The target is a DUF7336 domain-containing protein from Crossiella.

Target sequence: MYVYLLWHTSHLGGRDEKLLGVYATRTEAEARVERSRALPGFREEPSGFHIAEYRVNSDQWAEGFLTV

Starting antibody Fv, with heavy (H:) and light (L:) chains each numbered sequentially: VH: EVQLVESGGGLVQPGGSLRLSCAASGFTFSNSVMNWVRQAPGKGLEWVGEIGTDGDITTTHYAESVKGRFTISRDDSKNSLYLQMNSLKTEDTAVYYCARLAAVETASGYYAWALDPWGQGTTVTVSS VL: DIVMTQTPLSLSVTPGQPASISCKSSQSVLDSSGKALLNWVLQKPGQSPQRLIYEVSNRASGVPDRFSGSGSGTDFTLKISRVEAEDVGVYYCMQLKGHYTFGQGTKLEIK

Structure prediction before any mutation:
Amino acid sequence: MYVYLLWHTSHLGGRDEKLLGVYATRTEAEARVERSRALPGFREEPSGFHIAEYRVNSDQWAEGFLTV
Amino acid sequence: EVQLVESGGGLVQPGGSLRLSCAASGFTFSNSVMNWVRQAPGKGLEWVGEIGTDGDITTTHYAESVKGRFTISRDDSKNSLYLQMNSLKTEDTAVYYCARLAAVETASGYYAWALDPWGQGTTVTVSS
Amino acid sequence: DIVMTQTPLSLSVTPGQPASISCKSSQSVLDSSGKALLNWVLQKPGQSPQRLIYEVSNRASGVPDRFSGSGSGTDFTLKISRVEAEDVGVYYCMQLKGHYTFGQGTKLEIK
Repeated sequence: MYVYLLWHTSHLGGRDEKLLGVYATRTEAEARVERSRALPGFREEPSGFHIAEYRVNSDQWAEGFLTV
Repeated sequence: EVQLVESGGGLVQPGGSLRLSCAASGFTFSNSVMNWVRQAPGKGLEWVGEIGTDGDITTTHYAESVKGRFTISRDDSKNSLYLQMNSLKTEDTAVYYCARLAAVETASGYYAWALDPWGQGTTVTVSS
Repeated sequence: DIVMTQTPLSLSVTPGQPASISCKSSQSVLDSSGKALLNWVLQKPGQSPQRLIYEVSNRASGVPDRFSGSGSGTDFTLKISRVEAEDVGVYYCMQLKGHYTFGQGTKLEIK
């Protein structure tokens, strides 16, 4: 019951982080990393990829926050 | 296991043509980024070109030494990579390797790239 | 294209002694996140090339920890702390920032 979010962080023209997709397996997310080589930008910044694992229907920010 | 097997090498005269093949197995070839790298006798490695896909469009890149003479293509239904070599020169004499570009996780958790695996190579000799 | 220059081009080492190979690039191989897109490849005698180290210092699976990589920007080093007979071959640095380019290779021999 896990999904894998593929992120890419770019520093071209300032810091920018993109969610490239949500995948059922880590292998599928890694395949997207591999084929992104064909795309401008990603070809020049290949070290910006990371994969985060999330459990479906699980709260990720379990605490409130304070504005003071 | 992941395997790459090159074939189609041989003897050809200058100005001739030759088509190399690389048969892939053990991975989903249609998602792959594939490379050709060559090695002239007694010399080092020289990158020839790369072919990849964004899911819709095939993209190729070539070394300047072969641009306009060599064409990389793929047939995903046959798990095969090709190198069409035209207007061959004696300088093109080499062992030709195919290699897959793999994404590998680093100690930091981010991904890096490496060529893995490499095929066994096929020999092209361009000579009168 | 980025030119990769290796020194020495040939190295003869007594077993058990250290070895060091230098690789210098004609321009930075960093991407915008500050990571150097620099790998090392080993070609053993009569074999196809195989990956050795990726992104400067990460050893590929099965590579012994006597191999280490270091460097920054344009200057990189591969070290073998104690050379063994199985380490003979030609070592190439390669950059992956632009059109891939390789160093000339360093032939390691046992003396």

All structures and binding effects here are computed estimates that experiments would still have to confirm.

The first round tried H:V33W, and predicted recognition of the target was poorer than in the starting design. H:Val33, in CDR-H1, had rested against Arg37 on the target's helix. With tryptophan there, the model could not place the antibody reliably, which suggested too little room for so large a ring.

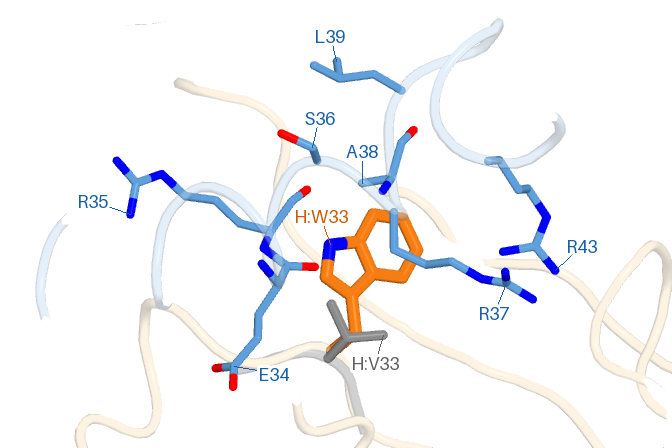
H:V33W overlaid on the earlier pose near target Glu34, Arg37 and Ala38, with the old side chain gray, the new one orange and target residues blue. Each close-up shows one of several predicted models, with close polar atoms joined by dashes; only those that persist from model to model count as bonds in the text.

In round two, the L:S33N variant was predicted to recognize the target far better than the starting design. In CDR-L1, L:Ser33 had touched target His11 and hydrogen-bonded to target Ser47. Asparagine instead formed hydrogen bonds with the target's His11 and Thr9 backbone, probably helped by its longer reach and an amide that can both donate and accept. Elsewhere, H:Asn31 gained a backbone hydrogen bond to target Arg35, while H:Glu50 lost its salt bridge to target Arg37. The mutation was carried forward.

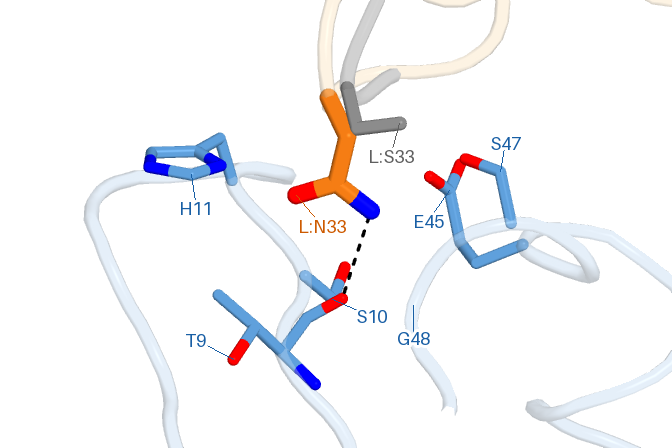
L:S33N with target Thr9, His11 and Ser47.

For round three, the model estimated that H:V33E sharply diminished binding relative to the best design so far. The valine had been lying against target Arg37 and Ala38, and the variant had no dependable bound structure. Glutamate beside arginine might look attractive, but this result and the tryptophan one both pointed to a preference for a small, nonpolar side chain.

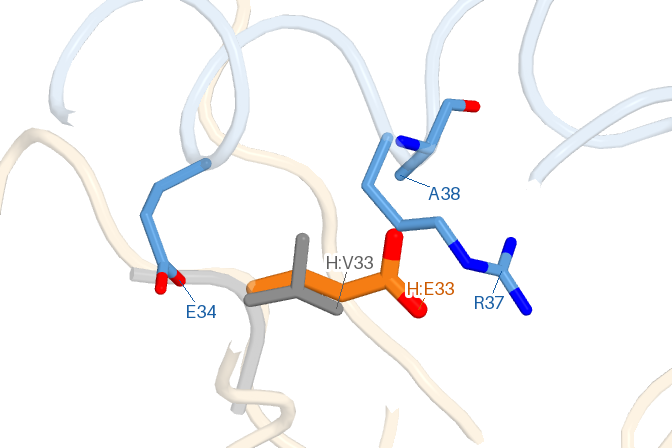
H:V33E overlaid on the earlier pose, with target Glu34, Arg37 and Ala38.

In silico, round four's H:G52K greatly lowered affinity for the target. H:Gly52, in CDR-H2, had only grazed target Ala38, and the lysine variant gave no convincing complex. A long, charged side chain may have crowded this spot or been repelled by nearby target Arg43.

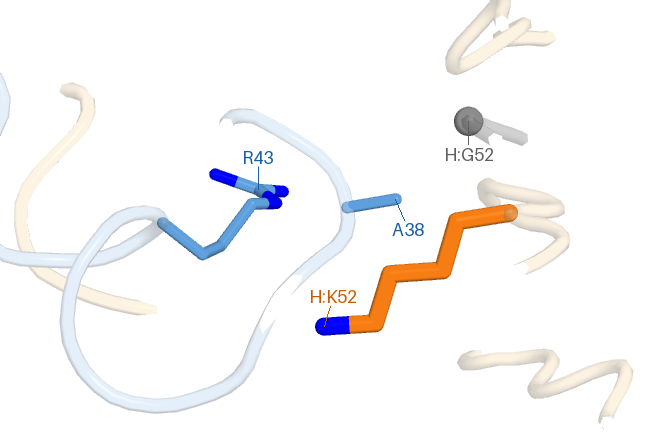
H:G52K with target Ala38 and Arg43.

Round five brought H:Y110V, which, going by the model, likely weakened binding a great deal. The CDR-H3 tyrosine had lain across target Gly48 and His50, whereas valine touched target Ser47. Neighboring H:Tyr111 gained a backbone bond to that serine, and H:Trp113 lost its hydrogen bond to target Pro46. The large ring seemed to help hold the loop in position along the target's strand.

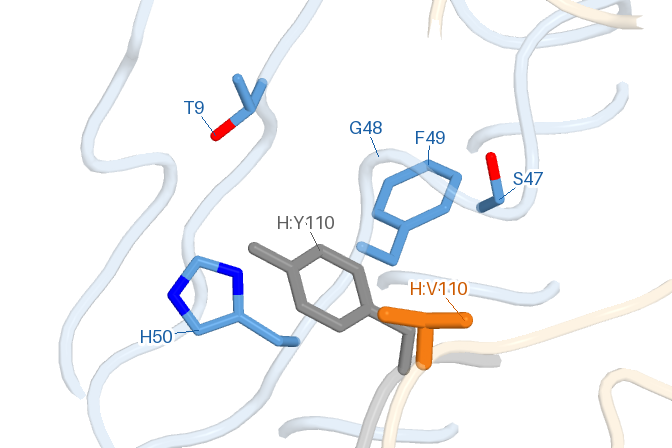
H:Y110V with target Ser47, Gly48 and His50.

In round six's H:W113I variant, computed recognition of the target was far poorer. This CDR-H3 tryptophan had spanned the target's Val33, Glu34, Arg37, Pro46 and Phe49, and hydrogen-bonded to the backbone of that proline. No reliable arrangement emerged with isoleucine, which is hydrophobic too but presumably could not replace a broad ring carrying a hydrogen-bond donor.

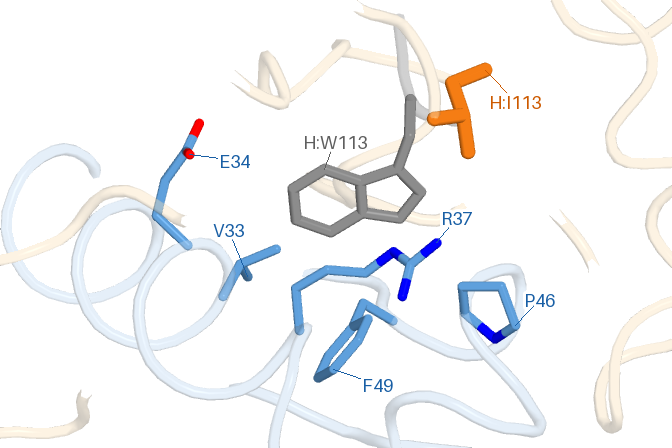
H:W113I overlaid on the earlier pose, with target Val33, Glu34, Arg37, Pro46 and Phe49.

With L:S32D in round seven, predicted recognition fell far below that of the best design so far. The CDR-L1 serine had nestled against target His11 and Leu12, hydrogen-bonding to the target's His11 backbone and Glu45. Aspartate lost the histidine contacts and sat against target Leu12, Glu44 and Glu45. Despite a new backbone bond to target Glu44, putting a negative charge beside this acidic loop was probably costly.

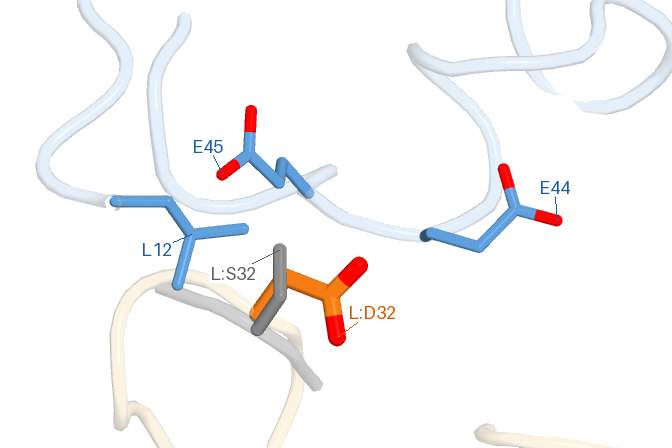
L:S32D with the old binder overlaid on the new pose, near target Leu12, Glu44 and Glu45.

In round eight, the model estimated that H:Y110H diminished binding. Like valine, histidine gave up target Gly48 and His50 for Ser47, and the backbone bond from H:Tyr111 moved from target Phe49 to Ser47. The penalty was milder than with valine, perhaps because a smaller aromatic ring could partly stand in for tyrosine.

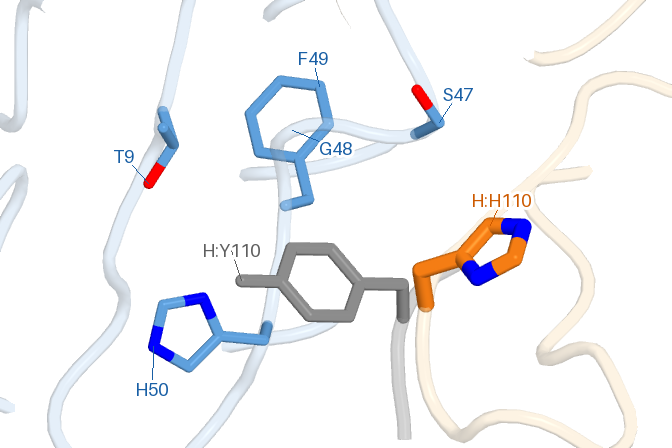
H:Y110H with target Ser47, Gly48, Phe49 and His50.

Round nine's H:N31M was expected to lower affinity substantially. In CDR-H1, the asparagine had touched target Ala31 and held target Arg35 through both side-chain and backbone hydrogen bonds. Methionine merely leaned on the arginine. Losing the polar amide plausibly loosened the hold on the helix, although contacts also shifted elsewhere.

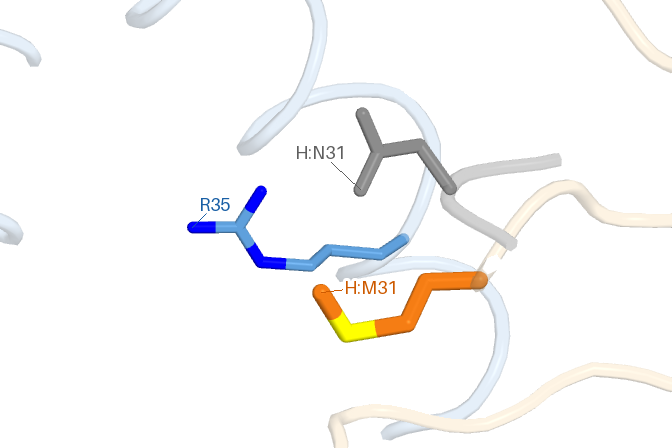
H:N31M with the old binder overlaid on the new pose, beside target Arg35.

According to the model, H:W113E in round ten likely diminished binding severely. The tryptophan had bridged the target's helix and its Pro46 and Phe49, and with glutamate the complex could not be modelled with confidence. A charged group was probably a poor match for that largely nonpolar surface, even with target Arg37 close by.

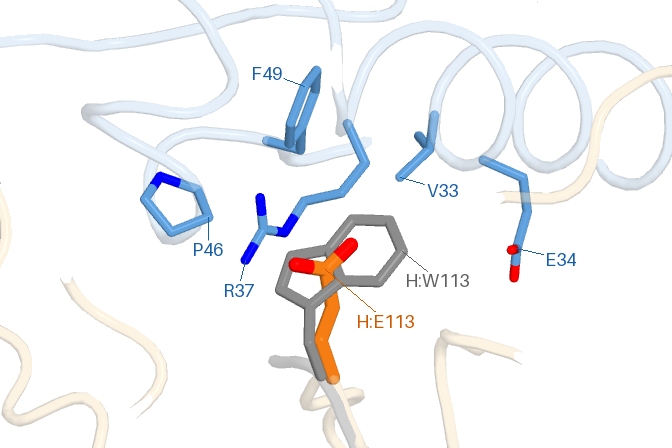
H:W113E overlaid on the earlier pose, with target Val33, Arg37, Pro46 and Phe49.

In the H:S108G variant of round eleven, predicted recognition of the target was better. The CDR-H3 serine had made no consistent contact, but glycine hydrogen-bonded through its backbone to target His50, and H:Gly109 gained a backbone bond to target Ile51. In exchange, H:Tyr111 let go of target Phe49, and H:Tyr110 of target Gly48. Glycine's conformational freedom may have let the loop settle differently against the strand. The mutation joined L:S33N in the best design so far.

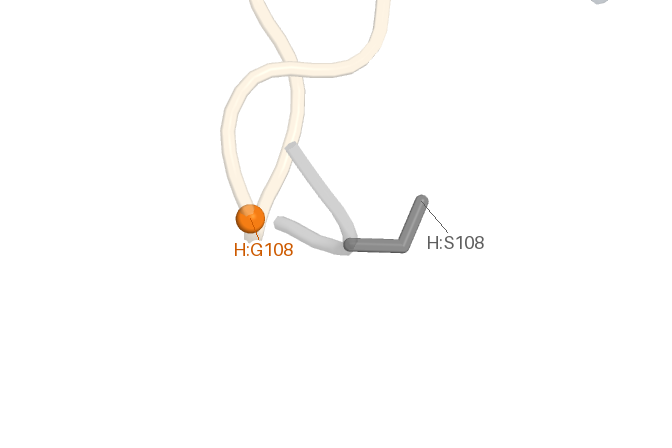
H:S108G, with no target residue near enough to be drawn.

For round twelve, the model estimated that H:W113Y reduced binding. Tyrosine kept the contacts with target Val33, Arg37, Pro46 and Phe49, but lost target Glu34 and hydrogen-bonded to the backbone of target Val33 instead of Pro46. H:Glu105 also lost a salt bridge to target Arg26. The setback was smaller than with isoleucine or glutamate, consistent with an aromatic ring doing part of tryptophan's job.

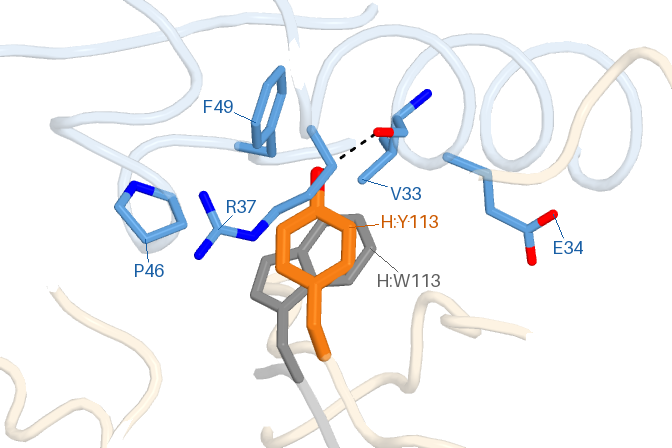
H:W113Y with target Val33, Glu34, Arg37, Pro46 and Phe49.

In silico, round thirteen's L:G98W left affinity about the same. The CDR-L3 glycine had bonded to target Arg43 through its backbone. Tryptophan preserved that bond and added side-chain contact with the arginine, so there appeared to be room for bulk but little reward. The mutation was not kept.

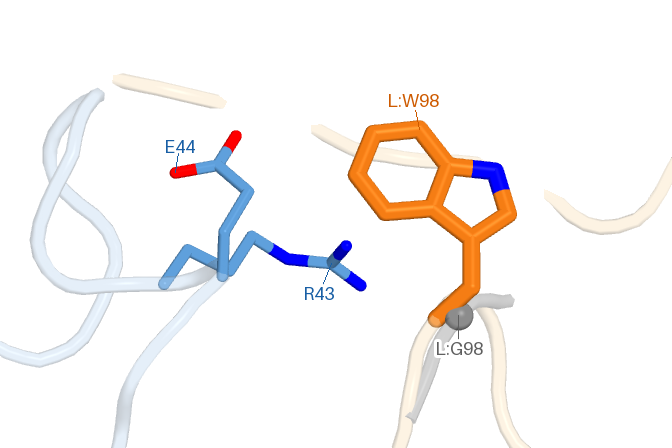
L:G98W with target Arg43 and Glu44.

Round fourteen tried H:Y110T, which the model suggested would weaken binding considerably. Tyrosine's contact with target His50 gave way to a threonine contact with target Ser47, and hydrogen bonds from H:Asn31 to target Arg35 and from H:His61 to target Arg43 were lost. Valine, histidine and threonine had all shifted the same way despite their different polarity, implying that tyrosine's size and reach mattered.

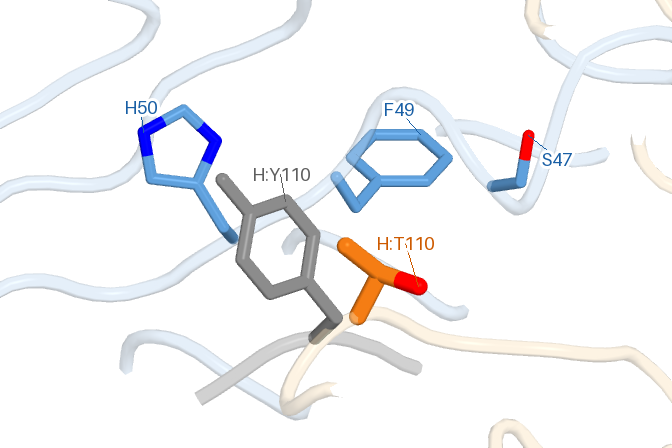
H:Y110T with target Ser47, Phe49 and His50.

In round fifteen's H:E50T variant, modelled recognition was far poorer. H:Glu50, in CDR-H2, had formed a salt bridge with target Arg43. Threonine is short and neutral, so it could not supply that pairing, which may explain why no trustworthy binding mode was found.

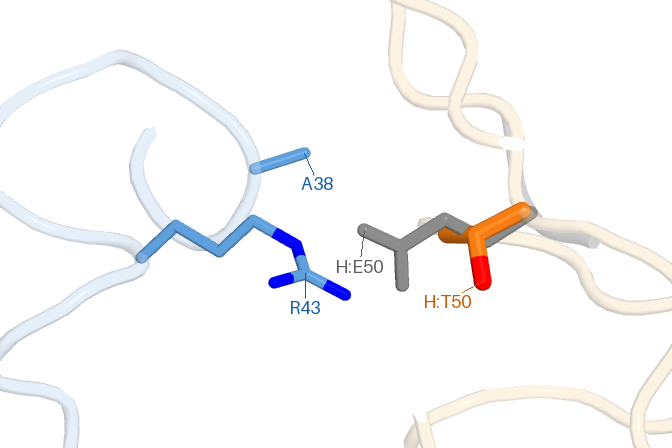
H:E50T overlaid on the earlier pose, with target Ala38 and Arg43.

With L:S32Y in round sixteen, predicted recognition was much poorer than in the best design so far. Tyrosine touched target Leu12 and Glu45 but made none of serine's hydrogen bonds to target His11 and Glu45. Since both an acid and a neutral ring had fared badly, the site seemed to favor a small hydroxyl side chain fitted between the target's loops.

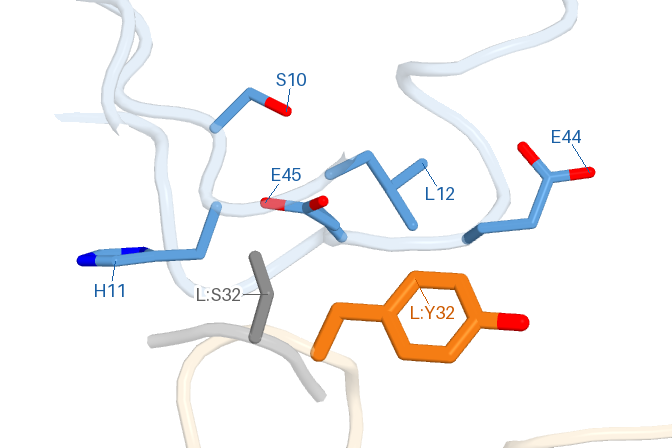
L:S32Y with target His11, Leu12 and Glu45.

In round seventeen, the model estimated that H:L101W left binding essentially unchanged. Leucine and tryptophan both lay against target Arg37 from this CDR-H3 position. Elsewhere, H:Tyr111 regained its backbone bond to target Phe49 while H:Ala103 lost its bond to target Glu34, and such trades may have cancelled out. The leucine stayed.

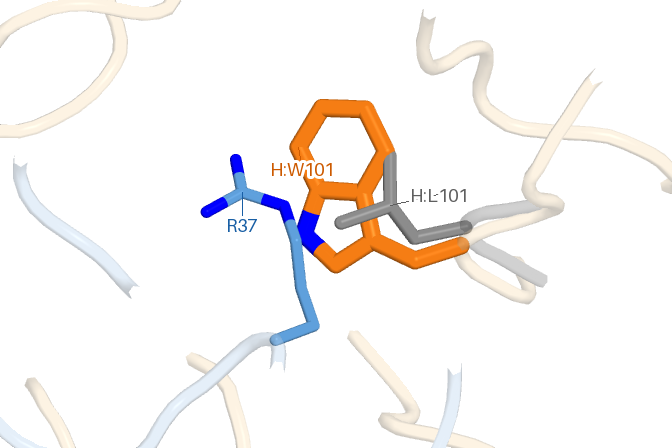
H:L101W with target Arg37.

The best design overall carried L:S33N and H:S108G. It had a confidently modelled interface and was predicted to bind far better than the starting design.

Its sequence: VH: EVQLVESGGGLVQPGGSLRLSCAASGFTFSNSVMNWVRQAPGKGLEWVGEIGTDGDITTTHYAESVKGRFTISRDDSKNSLYLQMNSLKTEDTAVYYCARLAAVETAGGYYAWALDPWGQGTTVTVSS VL: DIVMTQTPLSLSVTPGQPASISCKSSQSVLDSNGKALLNWVLQKPGQSPQRLIYEVSNRASGVPDRFSGSGSGTDFTLKISRVEAEDVGVYYCMQLKGHYTFGQGTKLEIK

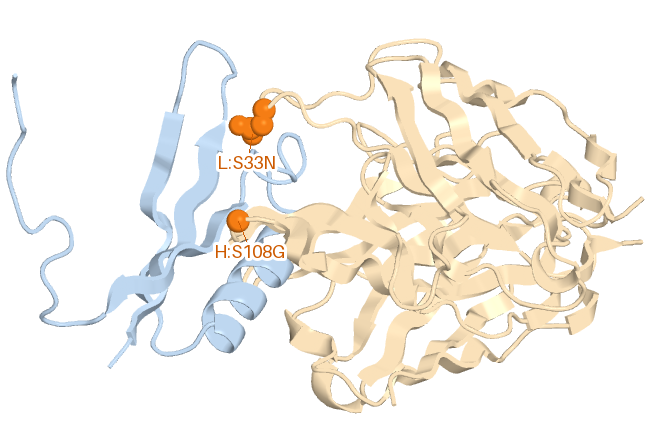
The whole final complex, with the target pale blue, the binder pale orange and the changes L:S33N and H:S108G marked by orange spheres.

Taken together, the predictions favored large aromatics at the heart of CDR-H3: H:Trp113 between the target's helix and its Pro46 and Phe49, and H:Tyr110 against target His50. They also favored a flexible H:Gly108 beside the target's strand. Around that core, they preferred closely fitted polar groups: L:Ser32 between target His11 and Glu45, L:Asn33 reaching target Thr9 and His11, H:Asn31 on target Arg35, and an acidic H:Glu50 opposite target Arg43.

The changes to avoid, by the same predictions, were shrinking either aromatic, replacing those polar partners, adding negative charge beside target Glu45, and putting bulky or charged residues in place of H:Val33 or H:Gly52 near target Arg37 and Ala38. Tryptophan was tolerated in place of L:Gly98 or H:Leu101, but brought no predicted gain.